Designing an antibody against ferrous iron transport protein A

The target is ferrous iron transport protein A from Legionellales: MQAIKLVSGQCYRLVSFANTPKSYKNRLMAMGITRGVVIQVVRQAPLGCPIQIEVRGISLTLRRADIATIEWEAM

The starting antibody Fv, with its heavy chain (HC) and light chain (LC) each numbered sequentially, is: VH: QVQLVESGAEVKKPGSSVKVSCKASGGTFSKRTFSWVRQAPGRGLEWMGRFNVFYETANYAQNFPGRVTITADKSTSTVYMELRSLTSDDTAVYYCARYGQQFALDVWGQGTMVTVSS VL: AIRMTQSPSTLSASVGDRVTITCRASQTIKALLAWYQQKPGKAPKLLIYDAKKLQSGVPSRFSGSGSGTEFTLTISSLQPDDFATYYCQQLYRYAQITFGQGTRLEIK

A model of the two together, with the target as the first chain:
């Protein structure tokens, strides 16, 4: 199953961490990126990294590798 | 304790501009997004726009075409809303608010009364 | 823009009553809806986000339900502190947020 492609300007709900390594999952959760959270993708480079998002009222920058296997639901 | 404190009440003449400030304390400012919401006497809530402090980007409500500018000053942790070309229809309480979970507005300022009269 | 319509516009109730306020969206907003309480002369206070999630510090007698276009706010046993005006807000179009017109909850 392929992960949904994140599009700048769109919102997504985190459905599952899926095969995300435990260390990445722990780091993301410490930043407030938890199951059920809604993010807005603000901007991303042509290759999809880095990814700039807004989540829980906070702007964050993520690396593609850290979220590569996360399952998102388009809003 | 996160708190938003707005500037004091203002009385303005038609055709002038008003700039309301909203000072944030008790939390991070530089990565936050804020909205301005107004409420005319006896009326409901009306969203005016938002400003993302980190990316310095704004979105404005369509019913204020070209009349609203929202800015921020990171050094003072203050968000500003300027409304131009005032009319009596702009008499309202102006609230600043901070985005929280799922883009809901979780912290609100106490409101600034702006009265527009000749 | 997404229009939000609340019903009823005014509701009279007694302490201890179970009350329900309805919010309807002109198009699907999935679950991206918030509820606010506002008392005269005060700023709005967030009650519910994501249609049904209770904001920290809000009493458990408040609950939200719904998805798509129809949403409800329920107070299971009305308290004196609950007499206020209630607003729904859609967050699906975050760049063009809209509020419902409000429901005033009055003491009978």
């Amino acid at each position: 199953m392929q992960a949904i492609k994140l599009v700048s300007g769109q919102c997504y709900r985190l459905v599952s961490f899926a095969n995300t390594p435990k260390s990445y999952k722990n780091r993301l959760m410490a930043m407030g990126i938890t199951r059920g959270v809604v993010i807005q993708v603000v901007r991303q480079a042509p290759l999809g990294c880095p990814i700039q998002i807004e989540v829980r009222g906070i702007s964050l920058t993520l690396r593609r590798a850290d979220i590569a296997t996360i399952e998102w639901e388009a809003m | 304790q996160v708190q938003l404190v707005e500037s004091g009440a203002e009385v303005k003449k038609p055709g002038s501009s008003v700039k309301v400030s909203c000072k944030a304390s008790g939390g991070t400012f530089s990565k936050r997004t804020f909205s301005w919401v107004r409420q005319a006497p006896g009326r409901g809530l009306e969203w005016m726009g938002r400003f993302n402090v980190f990316y310095e980007t704004a979105n404005y409500a369509q019913n204020f075409p070209g009349r609203v500018t929202i800015t921020a000053d990171k050094s003072t942790s203050t968000v500003y809303m300027e409304l131009r070309s005032l009319t009596s229809d702009d008499t309202a309480v102006y609230y600043c608010a901070r985005y929280g979970q799922q883009f809901a507005l979780d912290v609100w300022g106490q409101g600034t009364m702006v009265t527009v009269s000749s | 823009a997404i229009r939000m319509t609340q019903s009823p516009s005014t509701l009279s109730a007694s302490v201890g009553d179970r009350v329900t306020i309805t919010c309807r969206a002109s198009q699907t907003i999935k679950a991206l809806l918030a509820w606010y309480q506002q008392k005269p002369g005060k700023a709005p206070k967030l009650l519910i986000y994501d249609a049904k999630k209770l904001q920290s510090g809000v009493p458990s007698r408040f609950s939200g339900s719904g998805s798509g276009t129809e949403f409800t706010l329920t107070i299971s046993s009305l308290q004196p502190d609950d007499f206020a005006t209630y607003y729904c807000q859609q967050l699906y179009r975050y760049a063009q947020i809209t509020f419902g017109q409000g429901t005033r909850l009055e003491i009978k």

All structures and binding effects here come from computation rather than measurement.

The first mutant changes HC threonine 28 to serine in CDR-H1, where the threonine only grazes the target's Ile58. The prediction flags little change in affinity, so the starting design stays. Serine grazes Ile58 too, suggesting that threonine's extra methyl group contributes little.

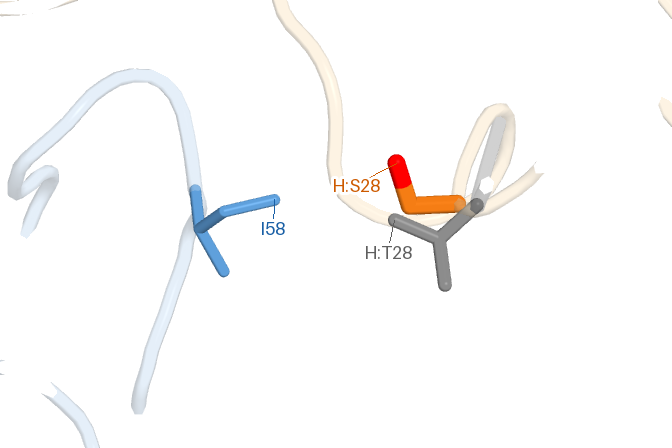
HC threonine 28 to serine near Ile58, with the old side chain gray, the new one orange and target residues blue. Here and below, any dashes link polar atoms that lie close in one sampled model; only those that persist from model to model count as bonds in the text.

In CDR-H2, HC arginine 50 to histidine comes with HC tyrosine 55 to threonine. Arg50 forms a salt bridge with the target's Glu54, while Tyr55 lies against its Val42, Gln52 and Ser59 and hydrogen-bonds to its Leu60 backbone. This mutant is predicted to bind more loosely than the best design so far. It has no reliable pose, but both replacements are shorter and histidine is mostly uncharged, so either could give up useful contacts.

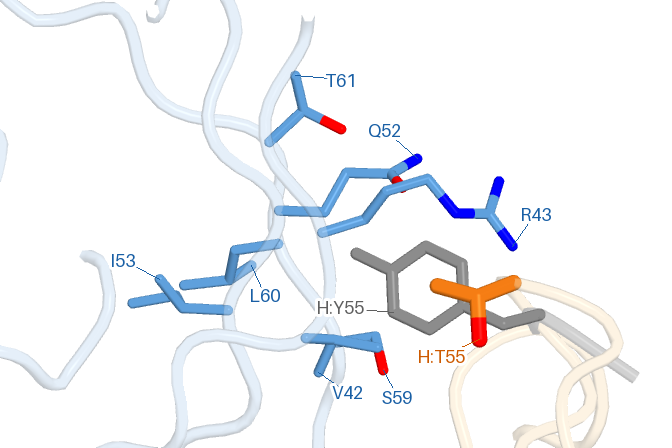
HC tyrosine 55 to threonine, with the target's Val42, Gln52, Ser59 and Leu60.

LC alanine 95 to methionine alters a CDR-L3 residue that has no lasting contact with the target. Following this mutation, predicted binding is enhanced, and the mutant becomes the best design so far. Met95 rests against the target's Cys11 and Gln40. Its long, flexible, nonpolar side chain probably covers surface that alanine cannot reach.

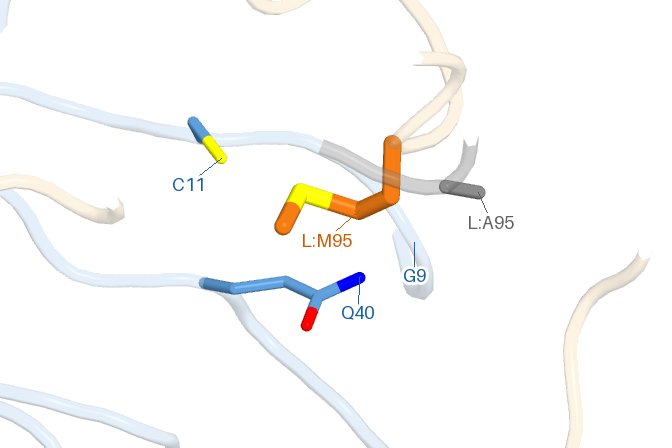
LC alanine 95 to methionine, with the target's Cys11 and Gln40.

LC leucine 32 to methionine changes a CDR-L1 residue that sits against the target's Val38. The model flags a possible affinity loss, and leucine stays. Met32 touches both Val38 and the target's Met75, so the contacts do not explain the loss. Perhaps the branched, less flexible leucine simply fits better.

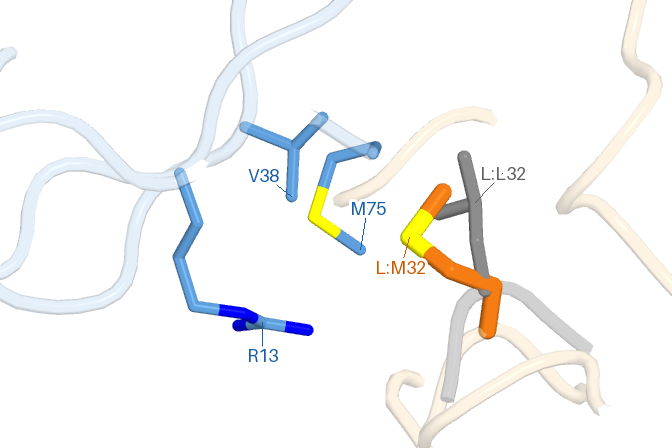
LC leucine 32 to methionine, with the target's Arg13, Val38 and Met75.

HC phenylalanine 103 to tyrosine adds a hydroxyl to a CDR-H3 ring nestled among the target's Cys11, Val38, Ile39, Gln40 and Glu54. Predicted binding is far looser than for the best design so far. Tyr103 hydrogen-bonds to the backbones of Gln40 and Glu54 but packs only against Val38 and Glu54, and LC Leu32 loses its contact with Val38. The hydroxyl seems to shift the ring out of a snug fit, at a cost the new bonds do not repay.

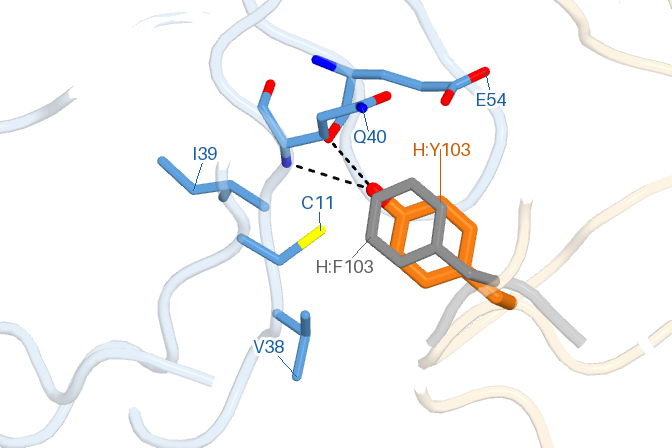
HC phenylalanine 103 to tyrosine, among the target's Cys11, Val38, Ile39, Gln40 and Glu54.

HC arginine 32 to tryptophan replaces a CDR-H1 residue that lies along the target's Gly57 and Ile58 and hydrogen-bonds to the Gly57 backbone. With this mutation, predicted binding is sharply reduced. No dependable pose emerges, though a rigid, bulky indole would plausibly struggle to copy arginine's slender reach.

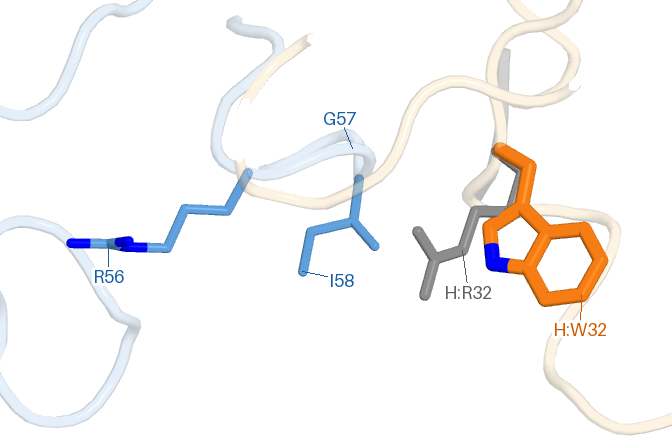
HC arginine 32 to tryptophan, overlaid on the earlier design's pose near the target's Arg56, Gly57 and Ile58.

HC lysine 31 to asparagine is paired with HC phenylalanine 54 to leucine. Lys31 makes a backbone-to-backbone hydrogen bond with the target's Ser59, which Phe54 also leans on. The prediction flags an affinity gain, and both mutations are carried forward. Asn31 keeps the bond and packs against the target's Ile58, Leu54 still meets Ser59, and HC Tyr55 gains a backbone hydrogen bond to the target's Arg43. Smaller side chains may settle more closely along this strand, but the credit cannot be divided.

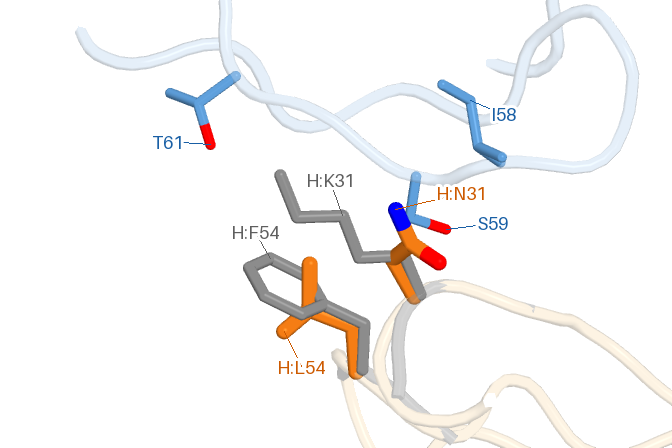
HC lysine 31 to asparagine and HC phenylalanine 54 to leucine, with the target's Ile58, Ser59 and Thr61.

HC tyrosine 99 to histidine accompanies HC phenylalanine 103 to tyrosine, both in CDR-H3. Tyr99 only brushes the target's Glu54 and Gly57, whereas Phe103 packs against its Val38, Ile39, Gln40 and Glu54. The mutant is expected to bind far more loosely than the best design so far. Its pose is uncertain. Tyr103 was damaging alone and may account for this, leaving the effect of His99 unknown.

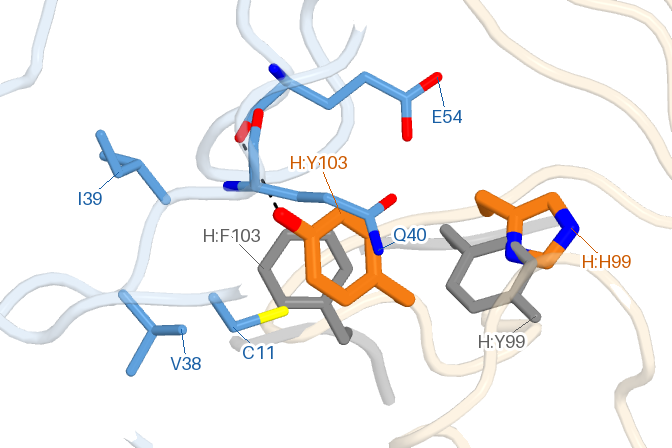
HC tyrosine 99 to histidine and HC phenylalanine 103 to tyrosine, with the target's Val38, Gln40 and Glu54.

HC glycine 100 to phenylalanine is combined with LC tyrosine 94 to histidine. Gly100, in CDR-H3, bonds backbone to backbone with the target's Gly57, and Tyr94, in CDR-L3, touches and hydrogen-bonds to the target's Gln10. Following these mutations, modelled binding is greatly reduced. Both bonds disappear, and both new residues merely skim the target, although HC Gln101 and LC Leu32 gain some packing. A side chain at 100 may keep the backbones apart, but His94 could share the blame.

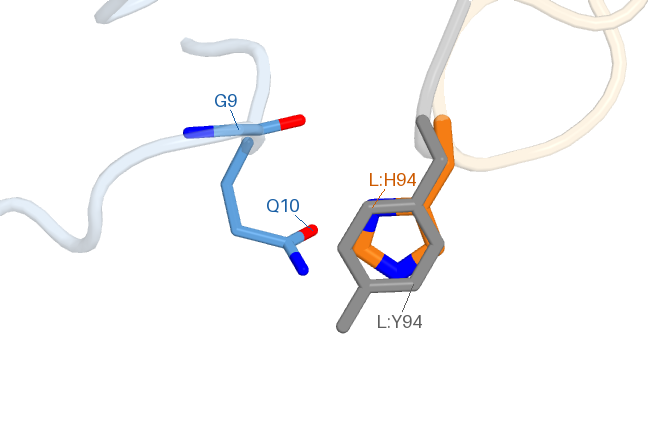
LC tyrosine 94 to histidine, with the target's Gly9 and Gln10.

In CDR-H1, HC asparagine 31 to glutamine joins HC threonine 33 to asparagine. Asn31 contacts the target's Ile58 and Ser59, while Thr33 packs against and hydrogen-bonds to its Glu54. The model flags a large affinity loss. Both replacements keep those contacts, and a few others appear, but HC Asn52 loses its bond to Glu54, HC Tyr55 its bond to the target's Arg43, and LC Lys30 its packing against the target's Glu73. The larger residues may nudge their neighbors out of place.

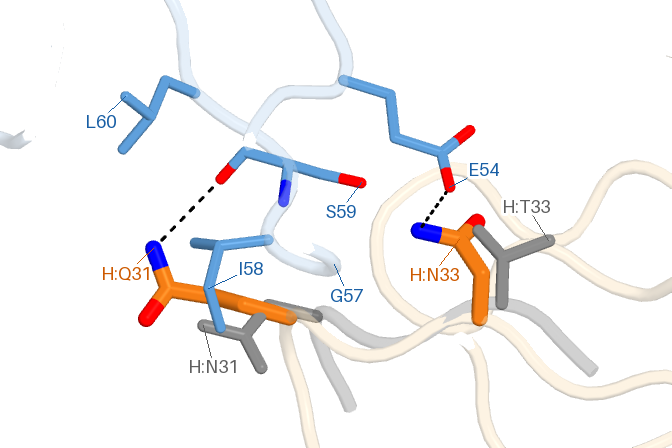
HC asparagine 31 to glutamine and HC threonine 33 to asparagine, with the target's Glu54, Ile58 and Ser59.

HC arginine 50 to leucine comes with HC tyrosine 55 to glutamate. Arg50 holds the target's Glu54 and Gln40, and Tyr55 spans its Val42, Gln52 and Ser59, with hydrogen bonds to Arg43, Leu60 and Thr61. Computed binding is much looser than for the best design so far. No trustworthy pose is found. Again the positive charge and the broad ring go together, so either loss, or both, could be responsible.

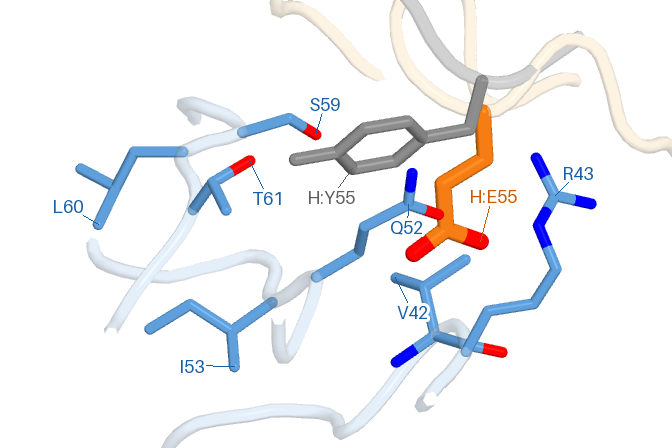
HC tyrosine 55 to glutamate, overlaid on the earlier design's pose near the target's Val42, Arg43, Gln52 and Ser59.

HC threonine 28 to serine returns, alongside LC leucine 33 to tyrosine in CDR-L1. Neither original residue is in steady contact with the target. Following these mutations, predicted binding is enhanced, and both are kept. Neither new residue makes steady contact either, but neighboring LC Leu32 now reaches the target's Met75. Since Ser28 alone made little difference in an earlier design, Tyr33 is the likelier contributor, perhaps by reshaping its loop.

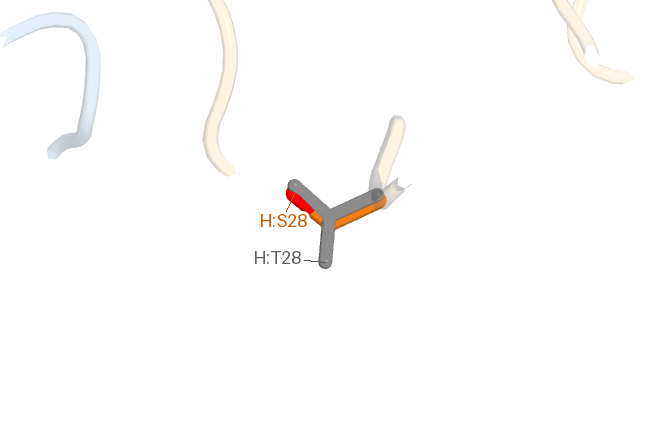
HC threonine 28 to serine, with no target residue near enough to draw.

HC glycine 100 to aspartate is paired with LC arginine 93 to leucine. Gly100 has its backbone bond with the target's Gly57, while Arg93, in CDR-L3, only grazes the target's Gln10. The prediction flags a large affinity loss. Leu93 still grazes Gln10, but Asp100 loses the bond, just as phenylalanine did. That two such different side chains break it suggests a need for glycine's small size or flexibility, though neither was tried alone.

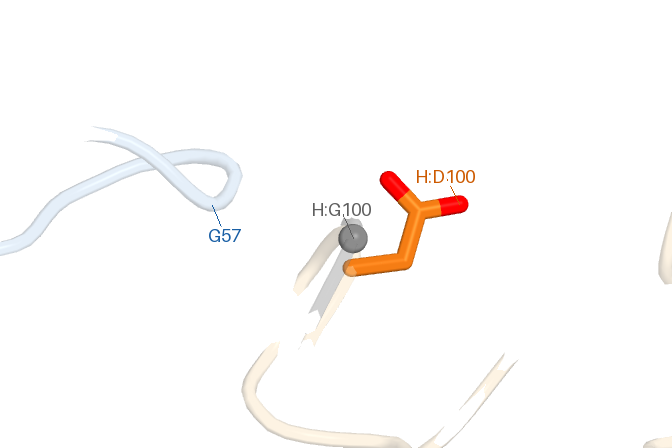
HC glycine 100 to aspartate, beside the target's Gly57.

HC tyrosine 99 to arginine comes with LC leucine 32 to aspartate. Tyr99 lightly touches the target's Glu54 and Gly57, and Leu32 lies against its Val38 and Met75. This mutant is predicted to bind far more loosely than the best design so far. Arg99 forms a salt bridge with Glu54 and a hydrogen bond with the target's Gln40, but HC Arg50 loses those same interactions, and HC Thr33 stops packing against Glu54. Asp32 hardly meets its nonpolar neighbors. Competition between the arginines and a charge on a greasy patch may both hurt.

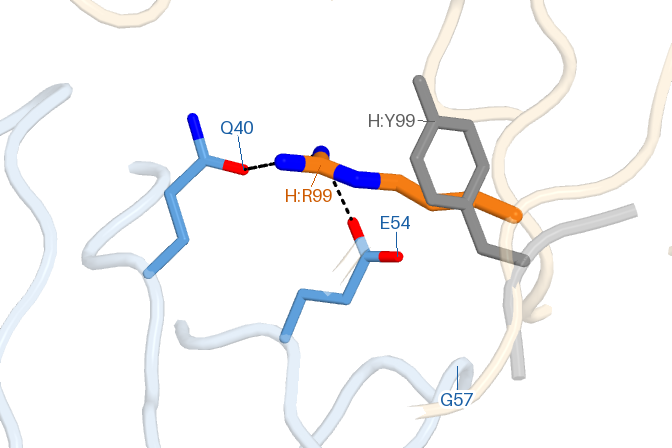
HC tyrosine 99 to arginine, with the target's Gln40, Glu54 and Gly57.

HC leucine 54 to asparagine changes a CDR-H2 residue resting on the target's Ser59. Following this mutation, predicted binding is essentially unaltered, and leucine stays. Asn54 makes the same contact, and LC Tyr94 gains packing against the target's Gln10. Phenylalanine, leucine and asparagine all reach Ser59, so this position appears tolerant.

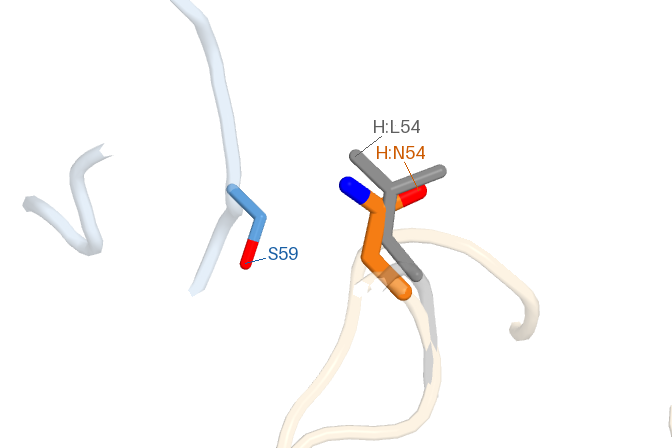
HC leucine 54 to asparagine, beside the target's Ser59.

HC glutamine 101 to glutamate puts a charge on a CDR-H3 residue that touches and hydrogen-bonds to the target's Arg56. The model flags no appreciable change in affinity, so glutamine stays. Glu101 turns the hydrogen bond into a salt bridge, but the cost of pulling water from the charges may cancel the added attraction.

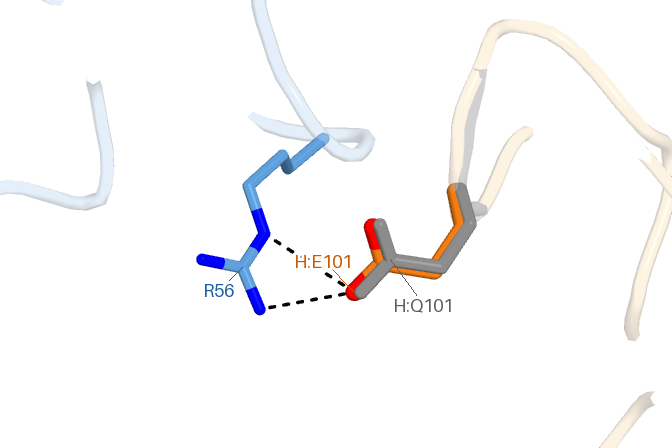
HC glutamine 101 to glutamate, beside the target's Arg56.

HC phenylalanine 103 to tyrosine is tried alone on the current design, where the ring contacts the target's Cys11, Val38, Ile39, Gln40 and Glu54. The mutant is expected to bind more loosely than the best design so far. Tyr103 hydrogen-bonds to both backbones as before, and now to the Glu54 side chain, yet again loses packing against Cys11, Ile39 and Gln40. Fit seems to matter more here than polar bonds.

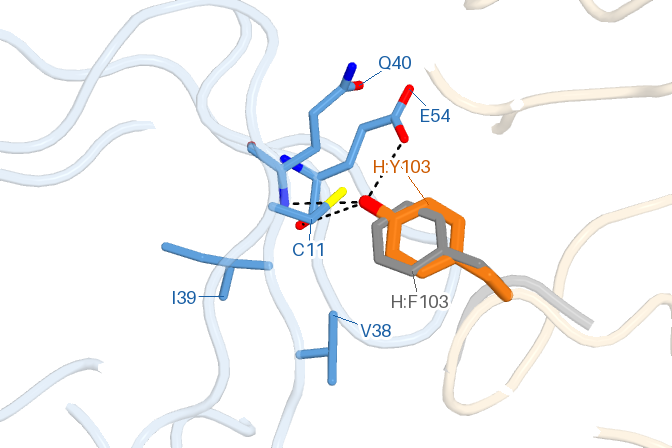
HC phenylalanine 103 to tyrosine, with the target's Cys11, Val38, Ile39, Gln40 and Glu54.

HC phenylalanine 103 to leucine puts a smaller nonpolar residue among those same target residues. Following this mutation, predicted binding is greatly reduced. Leu103 only skims Cys11, Gln40 and Glu54. LC Leu32 loses the target's Met75, LC Met95 loses Cys11, and LC Lys53 comes close to the like-charged target Arg13. Being nonpolar is apparently not enough, as the site seems to need phenylalanine's size and flat shape.

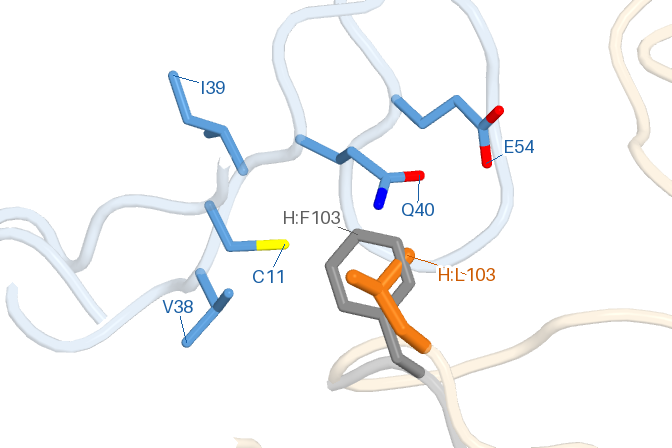
HC phenylalanine 103 to leucine, with the target's Cys11, Val38, Ile39, Gln40 and Glu54.

The best design overall carries HC Ser28, Asn31 and Leu54 with LC Tyr33 and Met95. It has a confidently modelled interface and is predicted to bind far better than the starting design. Its sequence is: VH: QVQLVESGAEVKKPGSSVKVSCKASGGSFSNRTFSWVRQAPGRGLEWMGRFNVLYETANYAQNFPGRVTITADKSTSTVYMELRSLTSDDTAVYYCARYGQQFALDVWGQGTMVTVSS VL: AIRMTQSPSTLSASVGDRVTITCRASQTIKALYAWYQQKPGKAPKLLIYDAKKLQSGVPSRFSGSGSGTEFTLTISSLQPDDFATYYCQQLYRYMQITFGQGTRLEIK

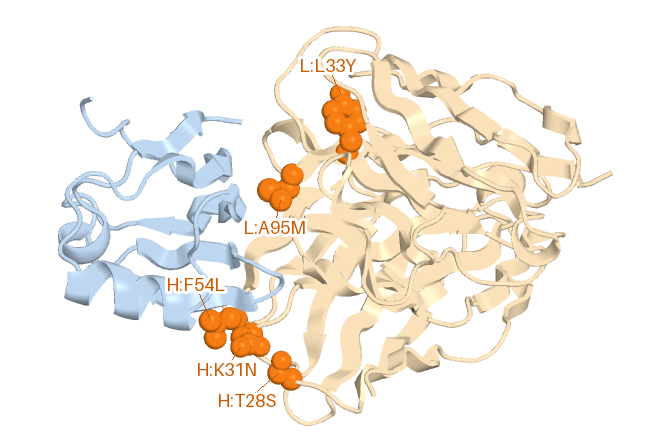
The final complex, with the target pale blue, the binder pale orange and side chains that differ from the start as orange spheres.

For this target, the predictions favor phenylalanine at HC 103, filling the site formed by the target's Cys11, Val38, Ile39, Gln40 and Glu54. Nearby they favor nonpolar cover, with LC Met95 on Cys11 and Gln40 and LC Leu32 on Val38 and Met75, possibly helped by LC Tyr33. Around Glu54 they favor keeping the positive HC Arg50 and the small, polar HC Thr33 and Asn52. Along the target's Gly57 to Thr61, they favor backbone pairing through HC Gly100 and Asn31, a slender HC Arg32 and an aromatic HC Tyr55, although much of this evidence comes from paired mutations. HC 28, 54 and 101 appear to leave some choice.

The predictions disfavor a hydroxyl or a smaller side chain at HC 103 and a bulky ring at HC 32. Less certainly, they disfavor any side chain at HC 100, a rival arginine at HC 99 and a charge at LC 32. Throughout, they tend to reward close packing that preserves existing bonds over the simple addition of polar contacts.